A nanobody at the charged surface of a YlxR family protein

A lysine stood at the centre of this site, on a helix that also presented a glutamate, an arginine and a histidine. Its side chain offered a binder two kinds of chemistry, a hydrocarbon stem to lie against and a positive tip to pair with. The target was a YlxR family protein from Bacillota, possibly just one domain of it, and the binder was a nanobody. All structures and outcomes here were computed, so the effects are plausible predictions that no experiment has checked.

The target sequence was: MKKPVVRTCIACRQEKEKKQMLRIVRDKDGNIKLDFTGKASGRGAYICDDPACIEKCVRHKLIGRALNAPVSDEVYEYIAKEYAKSKN

The starting nanobody was: DVQLVESGGGLVQAGGSLGLSCAASGTISSTDDMGWYRQAPGKQREMVATSINEDRTDYADSAKGRFTISRDNAKNTVYLQMNSLKPEDTAVYYCNYEKFGGLFRRRNYWGQGTQVTVSS

This is the structural model for those sequences.
């Protein structure tokens, strides 16, 4: 059994167990999305499952910096909406 | 609510240095942003530097290389070290606190401002 894997939130910079976080993934086609399974292929960044962290991420465009890739405003709007929808 | 206490402004000759500080109290969090804005006479308020987290700060082009923002989360205090000051840096400098209260619930708090005057 492996030790719990920790990741750093791109918004608040706190370390938490990976299973307590949301994963933002850039797939093989370059699309950016929330990975609710944690199993999607691609380079990932992690963020707390916390609306304050999502809001900060959108405010400062933190996904593009974390993934070293351009990410449009429309993608940030999409991710914020998907997060809000997932909490209903 | 967030309260901000600024200090450090004054009169300095061109080429000189000043340090500003701003302490936050009230309903605060290390996740919130702290930063500095300035407003010169006849101009709109502009961002100077923002401390977003430990490994990210944003600087206005006019501040890069001369100004350094730092943050002490234990004291909830943000600092701005201003070096190589120019007359163009003359402005009222405002501490900013941007609170992330939840999705679409951002709130901004502002200090009273402190005058920085750079004489030639």
């Amino acid at each position: 059994m492996k030790k719990p894997v920790v990741r750093t939130c791109i918004a608040c910079r706190q370390e938490k167990e990976k299973k307590q976080m949301l994963r933002i993934v850039r797939d093989k086609d370059g699309n950016i999305k929330l990975d609710f399974t944690g199993k999607a292929s691609g380079r990932g960044a992690y963020i707390c499952d916390d609306p304050a962290c999502i809001e900060k991420c959108v405010r400062h465009k933190l996904i593009g910096r974390a993934l070293n890739a351009p990410v449009s405003d429309e993608v940030y709007e999409y991710i914020a909406k998907e997060y809000a929808k997932s909490k209903n | 609510d967030v309260q901000l206490v600024e200090s450090g402004g004054g009169l300095v000759q061109a080429g000189g240095s000043l340090g500003l500080s701003c302490a936050a109290s009230g309903t605060i969090s290390s996740t919130d942003d702290m930063g500095w804005y300035r407003q010169a006479p006849g101009k709109q308020r502009e961002m100077v530097a923002t401390s977003i987290n430990e490994d990210r700060t944003d600087y206005a082009d006019s501040a890069k290389g001369r100004f350094t923002i730092s943050r002490d989360n234990a004291k909830n205090t943000v600092y701005l070290q201003m070096n190589s000051l120019k007359p163009e840096d003359t402005a009222v400098y405002y501490c900013n606190y941007e609170k992330f209260g939840g999705l679409f619930r951002r709130r901004n708090y502002w200090g009273q401002g402190t005058q920085v005057t750079v004489s030639s």

Residues were numbered sequentially along each chain, without an antibody numbering scheme. The central lysine was the target's K56. At the start, the binder's CDR1 loop met the target's C12, K56 and H60, CDR2 stretched from R13 to R65, and CDR3 lay around E55 and R59. Each round made replacements in the best design so far, called the working design, and was judged against it.

Round 1 tried D33→Q in CDR1, and predicted binding was much weaker. The binder's aspartate had formed a salt bridge with the target's K56 while hydrogen bonding to and resting against H60. Glutamine could still offer hydrogen bonds, but it was longer and uncharged, and the variant could not be placed reliably on the target. A short acid probably suited this basic patch.

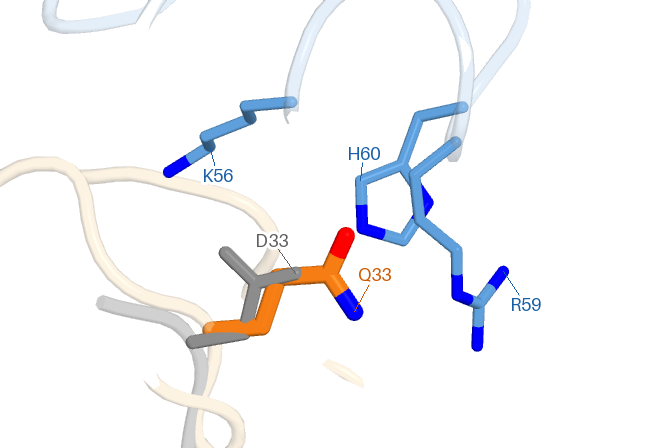
D33→Q near the target's K56, R59 and H60, with the variant laid onto the earlier design's pose, the old side chain gray, the new one orange and target residues blue. These views use one predicted model apiece and draw its polar contacts as dashes; some don't hold up in repeat predictions, and the text doesn't count them.

In round 2, D58→Y in CDR2 also weakened predicted binding greatly. The aspartate had been paired with the target's R65, and with tyrosine no dependable binding arrangement emerged. An aromatic ring can stack on arginine, but here that apparently could not stand in for the opposite charge.

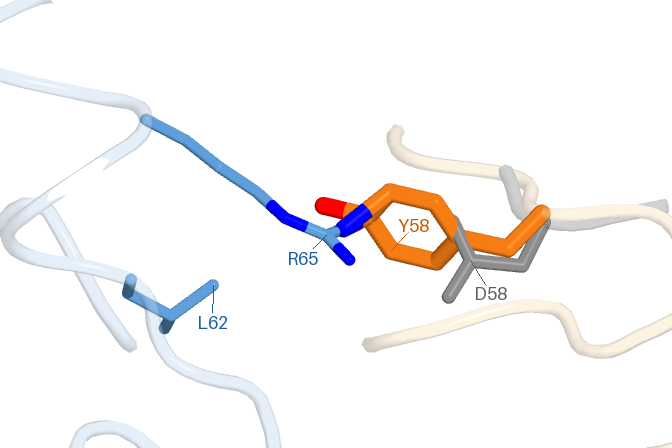
D58→Y beside the target's L62 and R65.

Round 3 combined S30→D/T31→L in CDR1 and left predicted binding about the same. The binder's position 30 merely grazed the target, at Q14 before and K56 afterwards. Leucine at 31 kept the threonine's contact with C12 and its backbone hydrogen bond to K56, and added packing against the target's A52, C53 and K56. The binder's R106 also gained a salt bridge with the target's E55. These extra contacts brought no net benefit, and the starting sequence remained the working design.

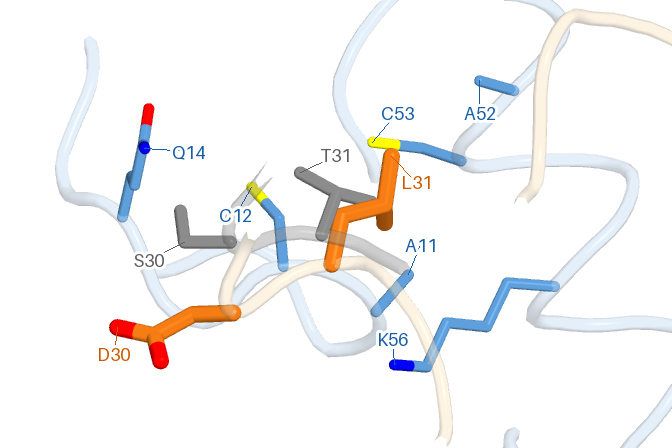
S30→D/T31→L among the target's A11, C12, Q14, A52, C53 and K56.

Predicted binding fell sharply in round 4, with F100→V in CDR3. The phenylalanine had lain across the target's A52, E55, K56 and R59, where the stems of long charged side chains can make a bed for a flat ring. Valine was probably too small to cover that surface, and the variant's position on the target became uncertain.

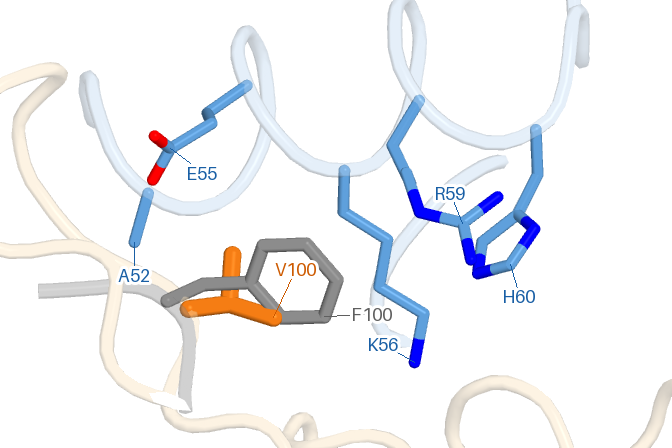
F100→V, laid onto the earlier design's pose, with the target's A52, E55, K56, R59 and H60.

Round 5, N53→Y/F100→L, gave much weaker predicted binding as well. The binder's N53 in CDR2 had rested against the target's R13, and tyrosine added considerable bulk there, while leucine removed the ring at 100. No credible complex was obtained. The result fitted a need for an aromatic residue at 100, though either replacement could have been responsible.

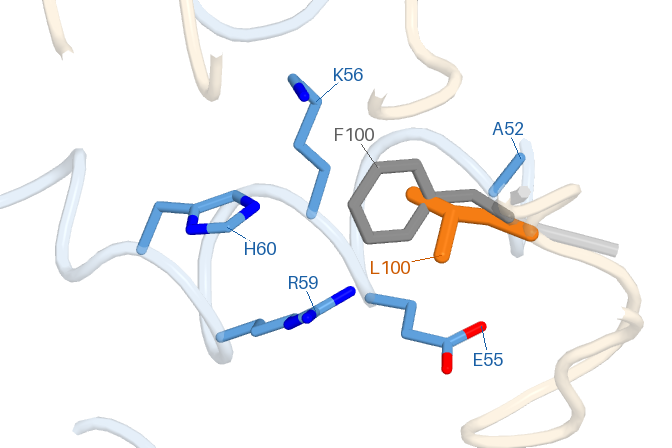
F100→L near the target's A52, E55, K56, R59 and H60.

With D33→Y in round 6, predicted binding was again far weaker. Tyrosine could not reproduce the binder's salt bridge to the target's K56, and no well-defined pose was found. Glutamine and tyrosine differed greatly in shape but both lacked the charge, which strengthened the inference that the small acid mattered.

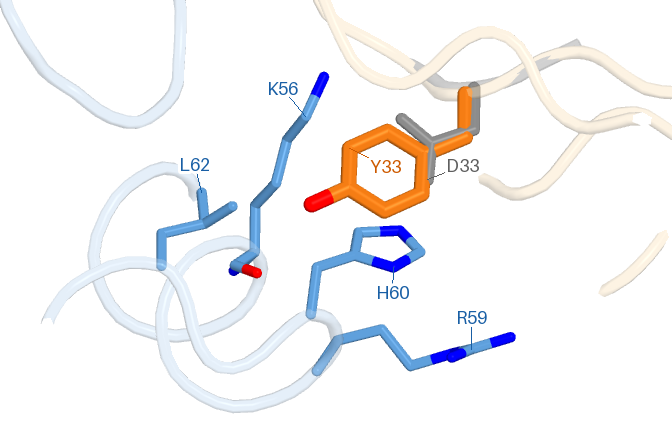
D33→Y, laid onto the earlier design's pose, near the target's K56, R59, H60 and L62.

Round 7 made E98→Y in CDR3, and predicted binding was stronger. The glutamate had both lain against the target's R59 and formed a salt bridge with it. Tyrosine kept only the packing, while the binder's D33 took up the pairing with R59. The loop's other contacts shifted too: the binder's G101 backbone and R107 side chain engaged the target's E55, F104 lost its backbone hydrogen bond there, and L103 left the target's I54 and A84. The charge at 98 seemed dispensable when another acid could serve the arginine. This variant became the working design.

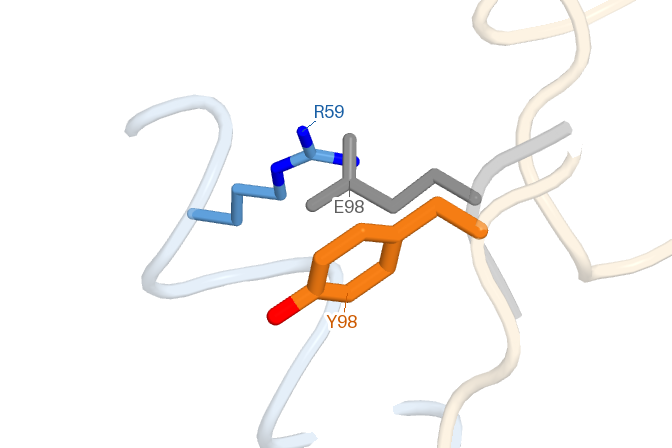
E98→Y against the target's R59.

The pair D33→W/G101→V in round 8 made predicted binding much weaker, and the complex could not be modelled with any certainty. The binder's D33 had by now been pairing with both K56 and R59 of the target, so tryptophan removed a well-connected charge. Valine may also have restricted the backbone that G101 had used to reach E55. The two effects could not be separated.

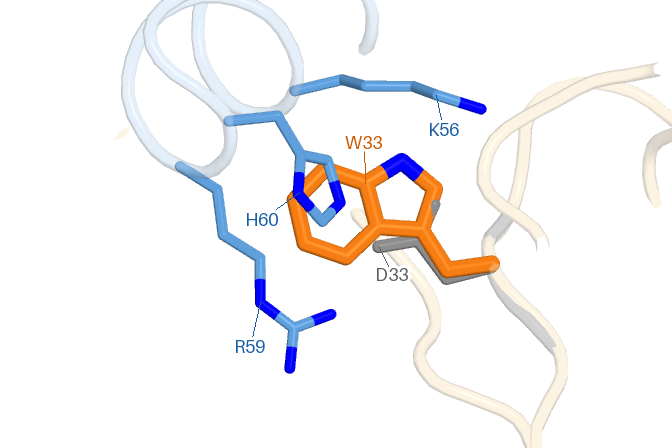
D33→W, laid onto the earlier design's pose, with the target's K56, R59 and H60.

Stronger predicted binding followed from T31→I in round 9. Isoleucine kept the contact with the target's C12 and the backbone hydrogen bond to K56, and added packing on the target's A52 and K56. It branches close to the backbone as threonine does, so it probably preserved the loop's shape while offering more hydrocarbon to a largely nonpolar spot. It was carried forward alongside Y98.

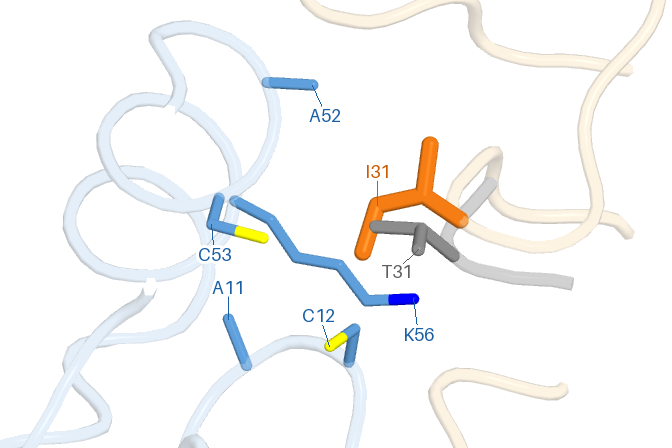
T31→I among the target's A11, C12, A52, C53 and K56.

Round 10 introduced R56→H/F100→Y, which strengthened predicted binding. The binder's R56 in CDR2 had hydrogen bonded to the backbone of the target's H60, but had also held its positive charge close to R65. Histidine gave up that bond and stayed against R65 without the likely repulsion. Tyrosine at 100 kept the ring's packing and added hydrogen bonds to the target's R59 and H60. Elsewhere, the binder's D58 regained its salt bridge to R65, which had lapsed, and N53 bonded to the backbone of the target's I10 and A11. Both replacements made chemical sense, neither was tested alone, and both entered the working design.

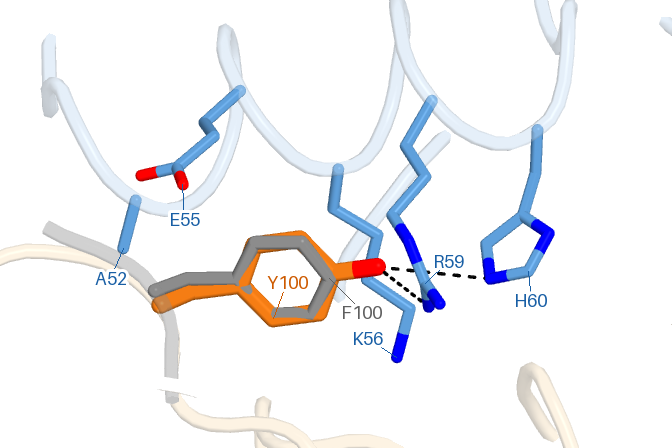
F100→Y with the target's A52, E55, K56, R59 and H60.

Predicted binding was essentially unchanged by I31→L/D55→R in round 11. Leucine made much the same contacts as isoleucine, apart from the target's A11. In CDR2, arginine turned the binder's salt bridge with the target's R13 into a meeting of like charges, although it still lay against that residue. The contacts did not explain why this cost so little, though an exposed salt bridge can be worth little in water. The working design kept I31 and D55.

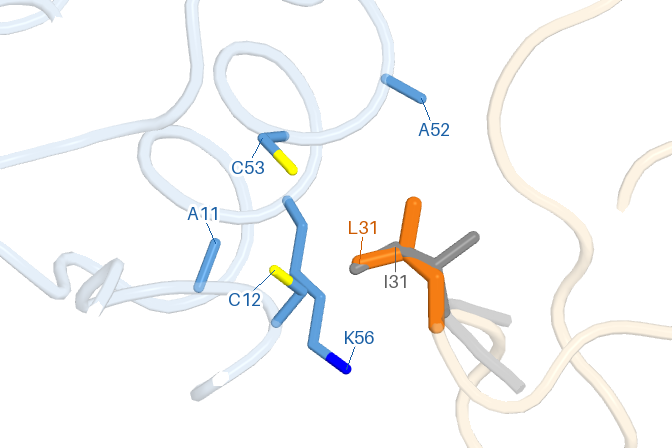
I31→L among the target's A11, C12, A52, C53 and K56.

Round 12 tested N53→P, and the result was far weaker predicted binding. Proline lay against the target's R13 and K56 but could not donate the asparagine's hydrogen bonds to the backbone of I10 and A11. The neighbouring binder residue I52 also lost its backbone hydrogen bond to K56, and R107 lost its salt bridge with the target's E55. The rigid ring probably distorted CDR2 besides removing a polar anchor.

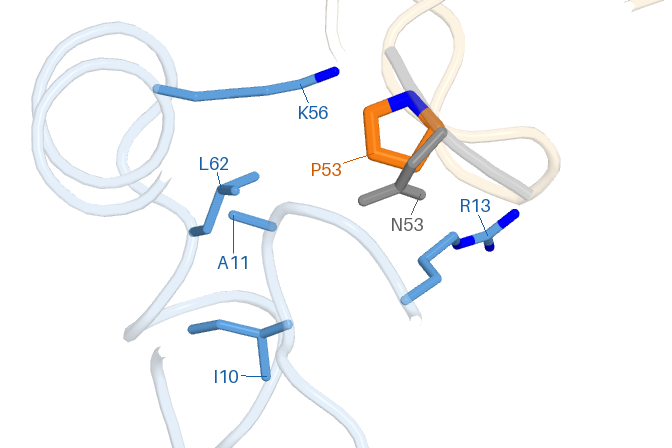
N53→P near the target's I10, A11, R13, K56 and L62.

In round 13, Y98→E/F104→Y made predicted binding stronger. The restored glutamate paired with the target's R59 again, while the binder's D33 and Y100 gave up their polar bonds to it. The binder's F104 had lacked any lasting contact, whereas tyrosine lay against the target's A80 and bonded through the backbone to E55. The binder's L103 returned to the target's I54 and A84, and R106 settled against E55, although I31 left the target's A52. Since glutamate at 98 had earlier fared less well than tyrosine, Y104 was a tempting explanation, but the surrounding sequence had changed and no variant isolated it. Both replacements were kept.

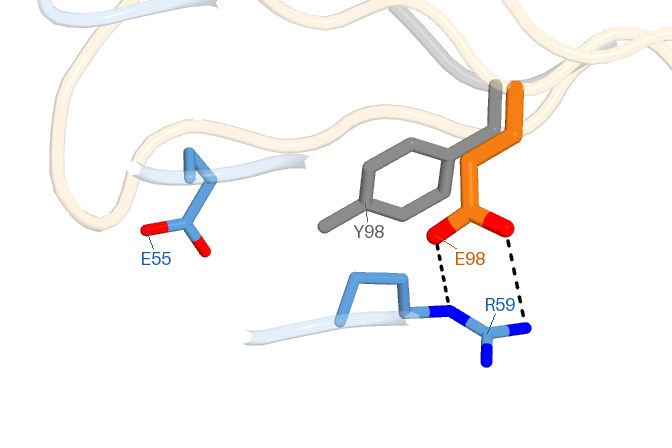
Y98→E beside the target's E55 and R59.

E98→D, in round 14, weakened predicted binding severely. Aspartate kept the salt bridge with the target's R59 but, being one carbon shorter, no longer lay along it. The binder's Y104 also left the target's A80, and R106 lost its packing and salt bridge with E55. Glutamate and tyrosine had both been long enough to rest on R59, so reach appeared to matter more here than charge.

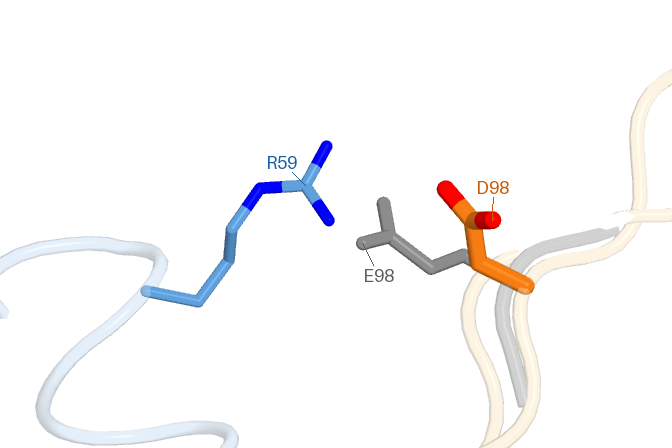
E98→D beside the target's R59.

Round 15 brought D32→Y/L103→V and much weaker predicted binding. The binder's position 32 only brushed the target's K56 with either side chain. Leucine at 103 had reached the nonpolar patch of the target's I54 and A84, whereas the shorter valine just skimmed P51 and E55. The binder's G101 and G102 gained backbone bonds to E55, but I31 lost its bond to K56 and N53 its bond to I10. Lost hydrophobic packing was a plausible cause, though disturbance of CDR1 could have contributed.

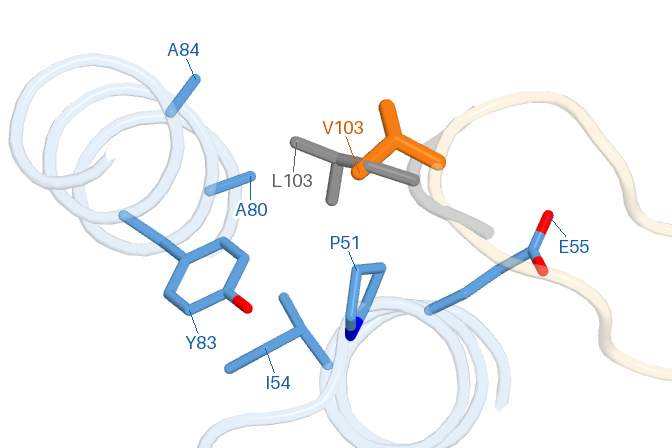
L103→V near the target's P51, I54, E55, A80, Y83 and A84.

For N53→H/R106→H in round 16, predicted binding was weaker. Histidine at 53 kept the hydrogen bond to the target's A11, lost the one to I10, and added a bond to R13 and packing on A11, K56 and L62. The binder's E54 and D55, however, stopped packing on R13. In CDR3, R106 had lain across the target's E55 and R59 and paired with E55, despite the like charge of R59, while histidine hardly reached either. The new contacts apparently did not repay these losses, and neither replacement was kept.

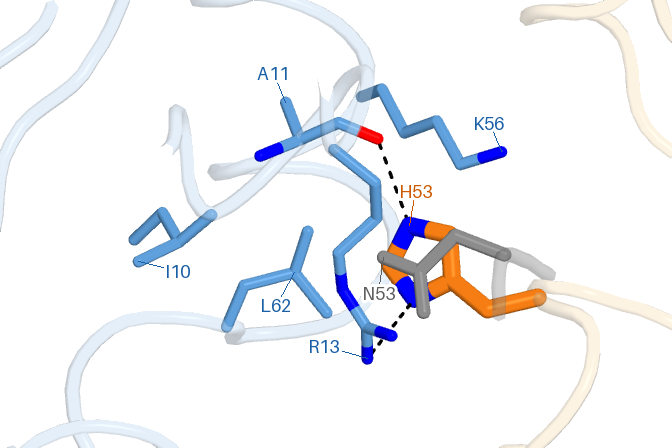
N53→H near the target's I10, A11, R13, K56 and L62.

The best design overall was the one from round 13, which differed from the start by T31→I/R56→H/F100→Y/F104→Y. Its predicted binding was much stronger than that of the starting nanobody, and its interface was modelled with confidence.

Its sequence was: DVQLVESGGGLVQAGGSLGLSCAASGTISSIDDMGWYRQAPGKQREMVATSINEDHTDYADSAKGRFTISRDNAKNTVYLQMNSLKPEDTAVYYCNYEKYGGLYRRRNYWGQGTQVTVSS

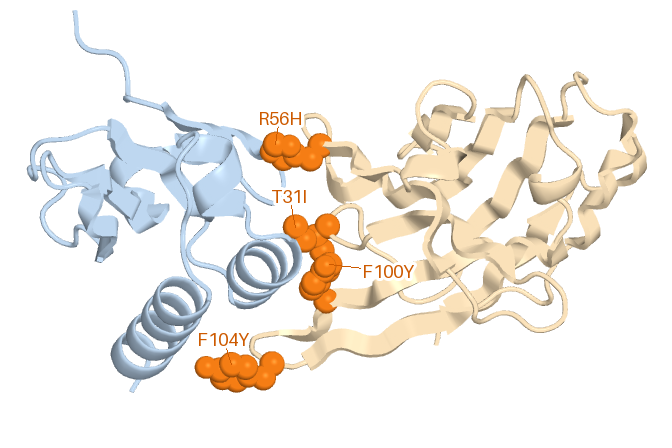
The whole final complex, with the target pale blue, the binder pale orange and the side chains that differ from the start shown as orange spheres.

Taken together, the predictions favored a binder that met this basic surface with well-placed acids and covered the stems of its charged side chains. The clearest preferences were for aspartate at the binder's 33, facing the target's K56 and H60, aspartate at 58, facing R65, and an aromatic ring at 100, across the central helix. Position 98 called for a side chain long enough to lie on the target's R59, either glutamate or tyrosine. Isoleucine suited 31, near the target's C12, and asparagine suited 53, where it could bond to the target's backbone.

On the less direct evidence of paired replacements, the predictions also favored histidine at the binder's 56, leucine at 103, tyrosine at 104 and arginine at 106, while the acid at 55 seemed less important. They argued against neutral substitutes for the aspartates at 33 and 58, shorter side chains at 98, 100 and probably 103, and proline at 53.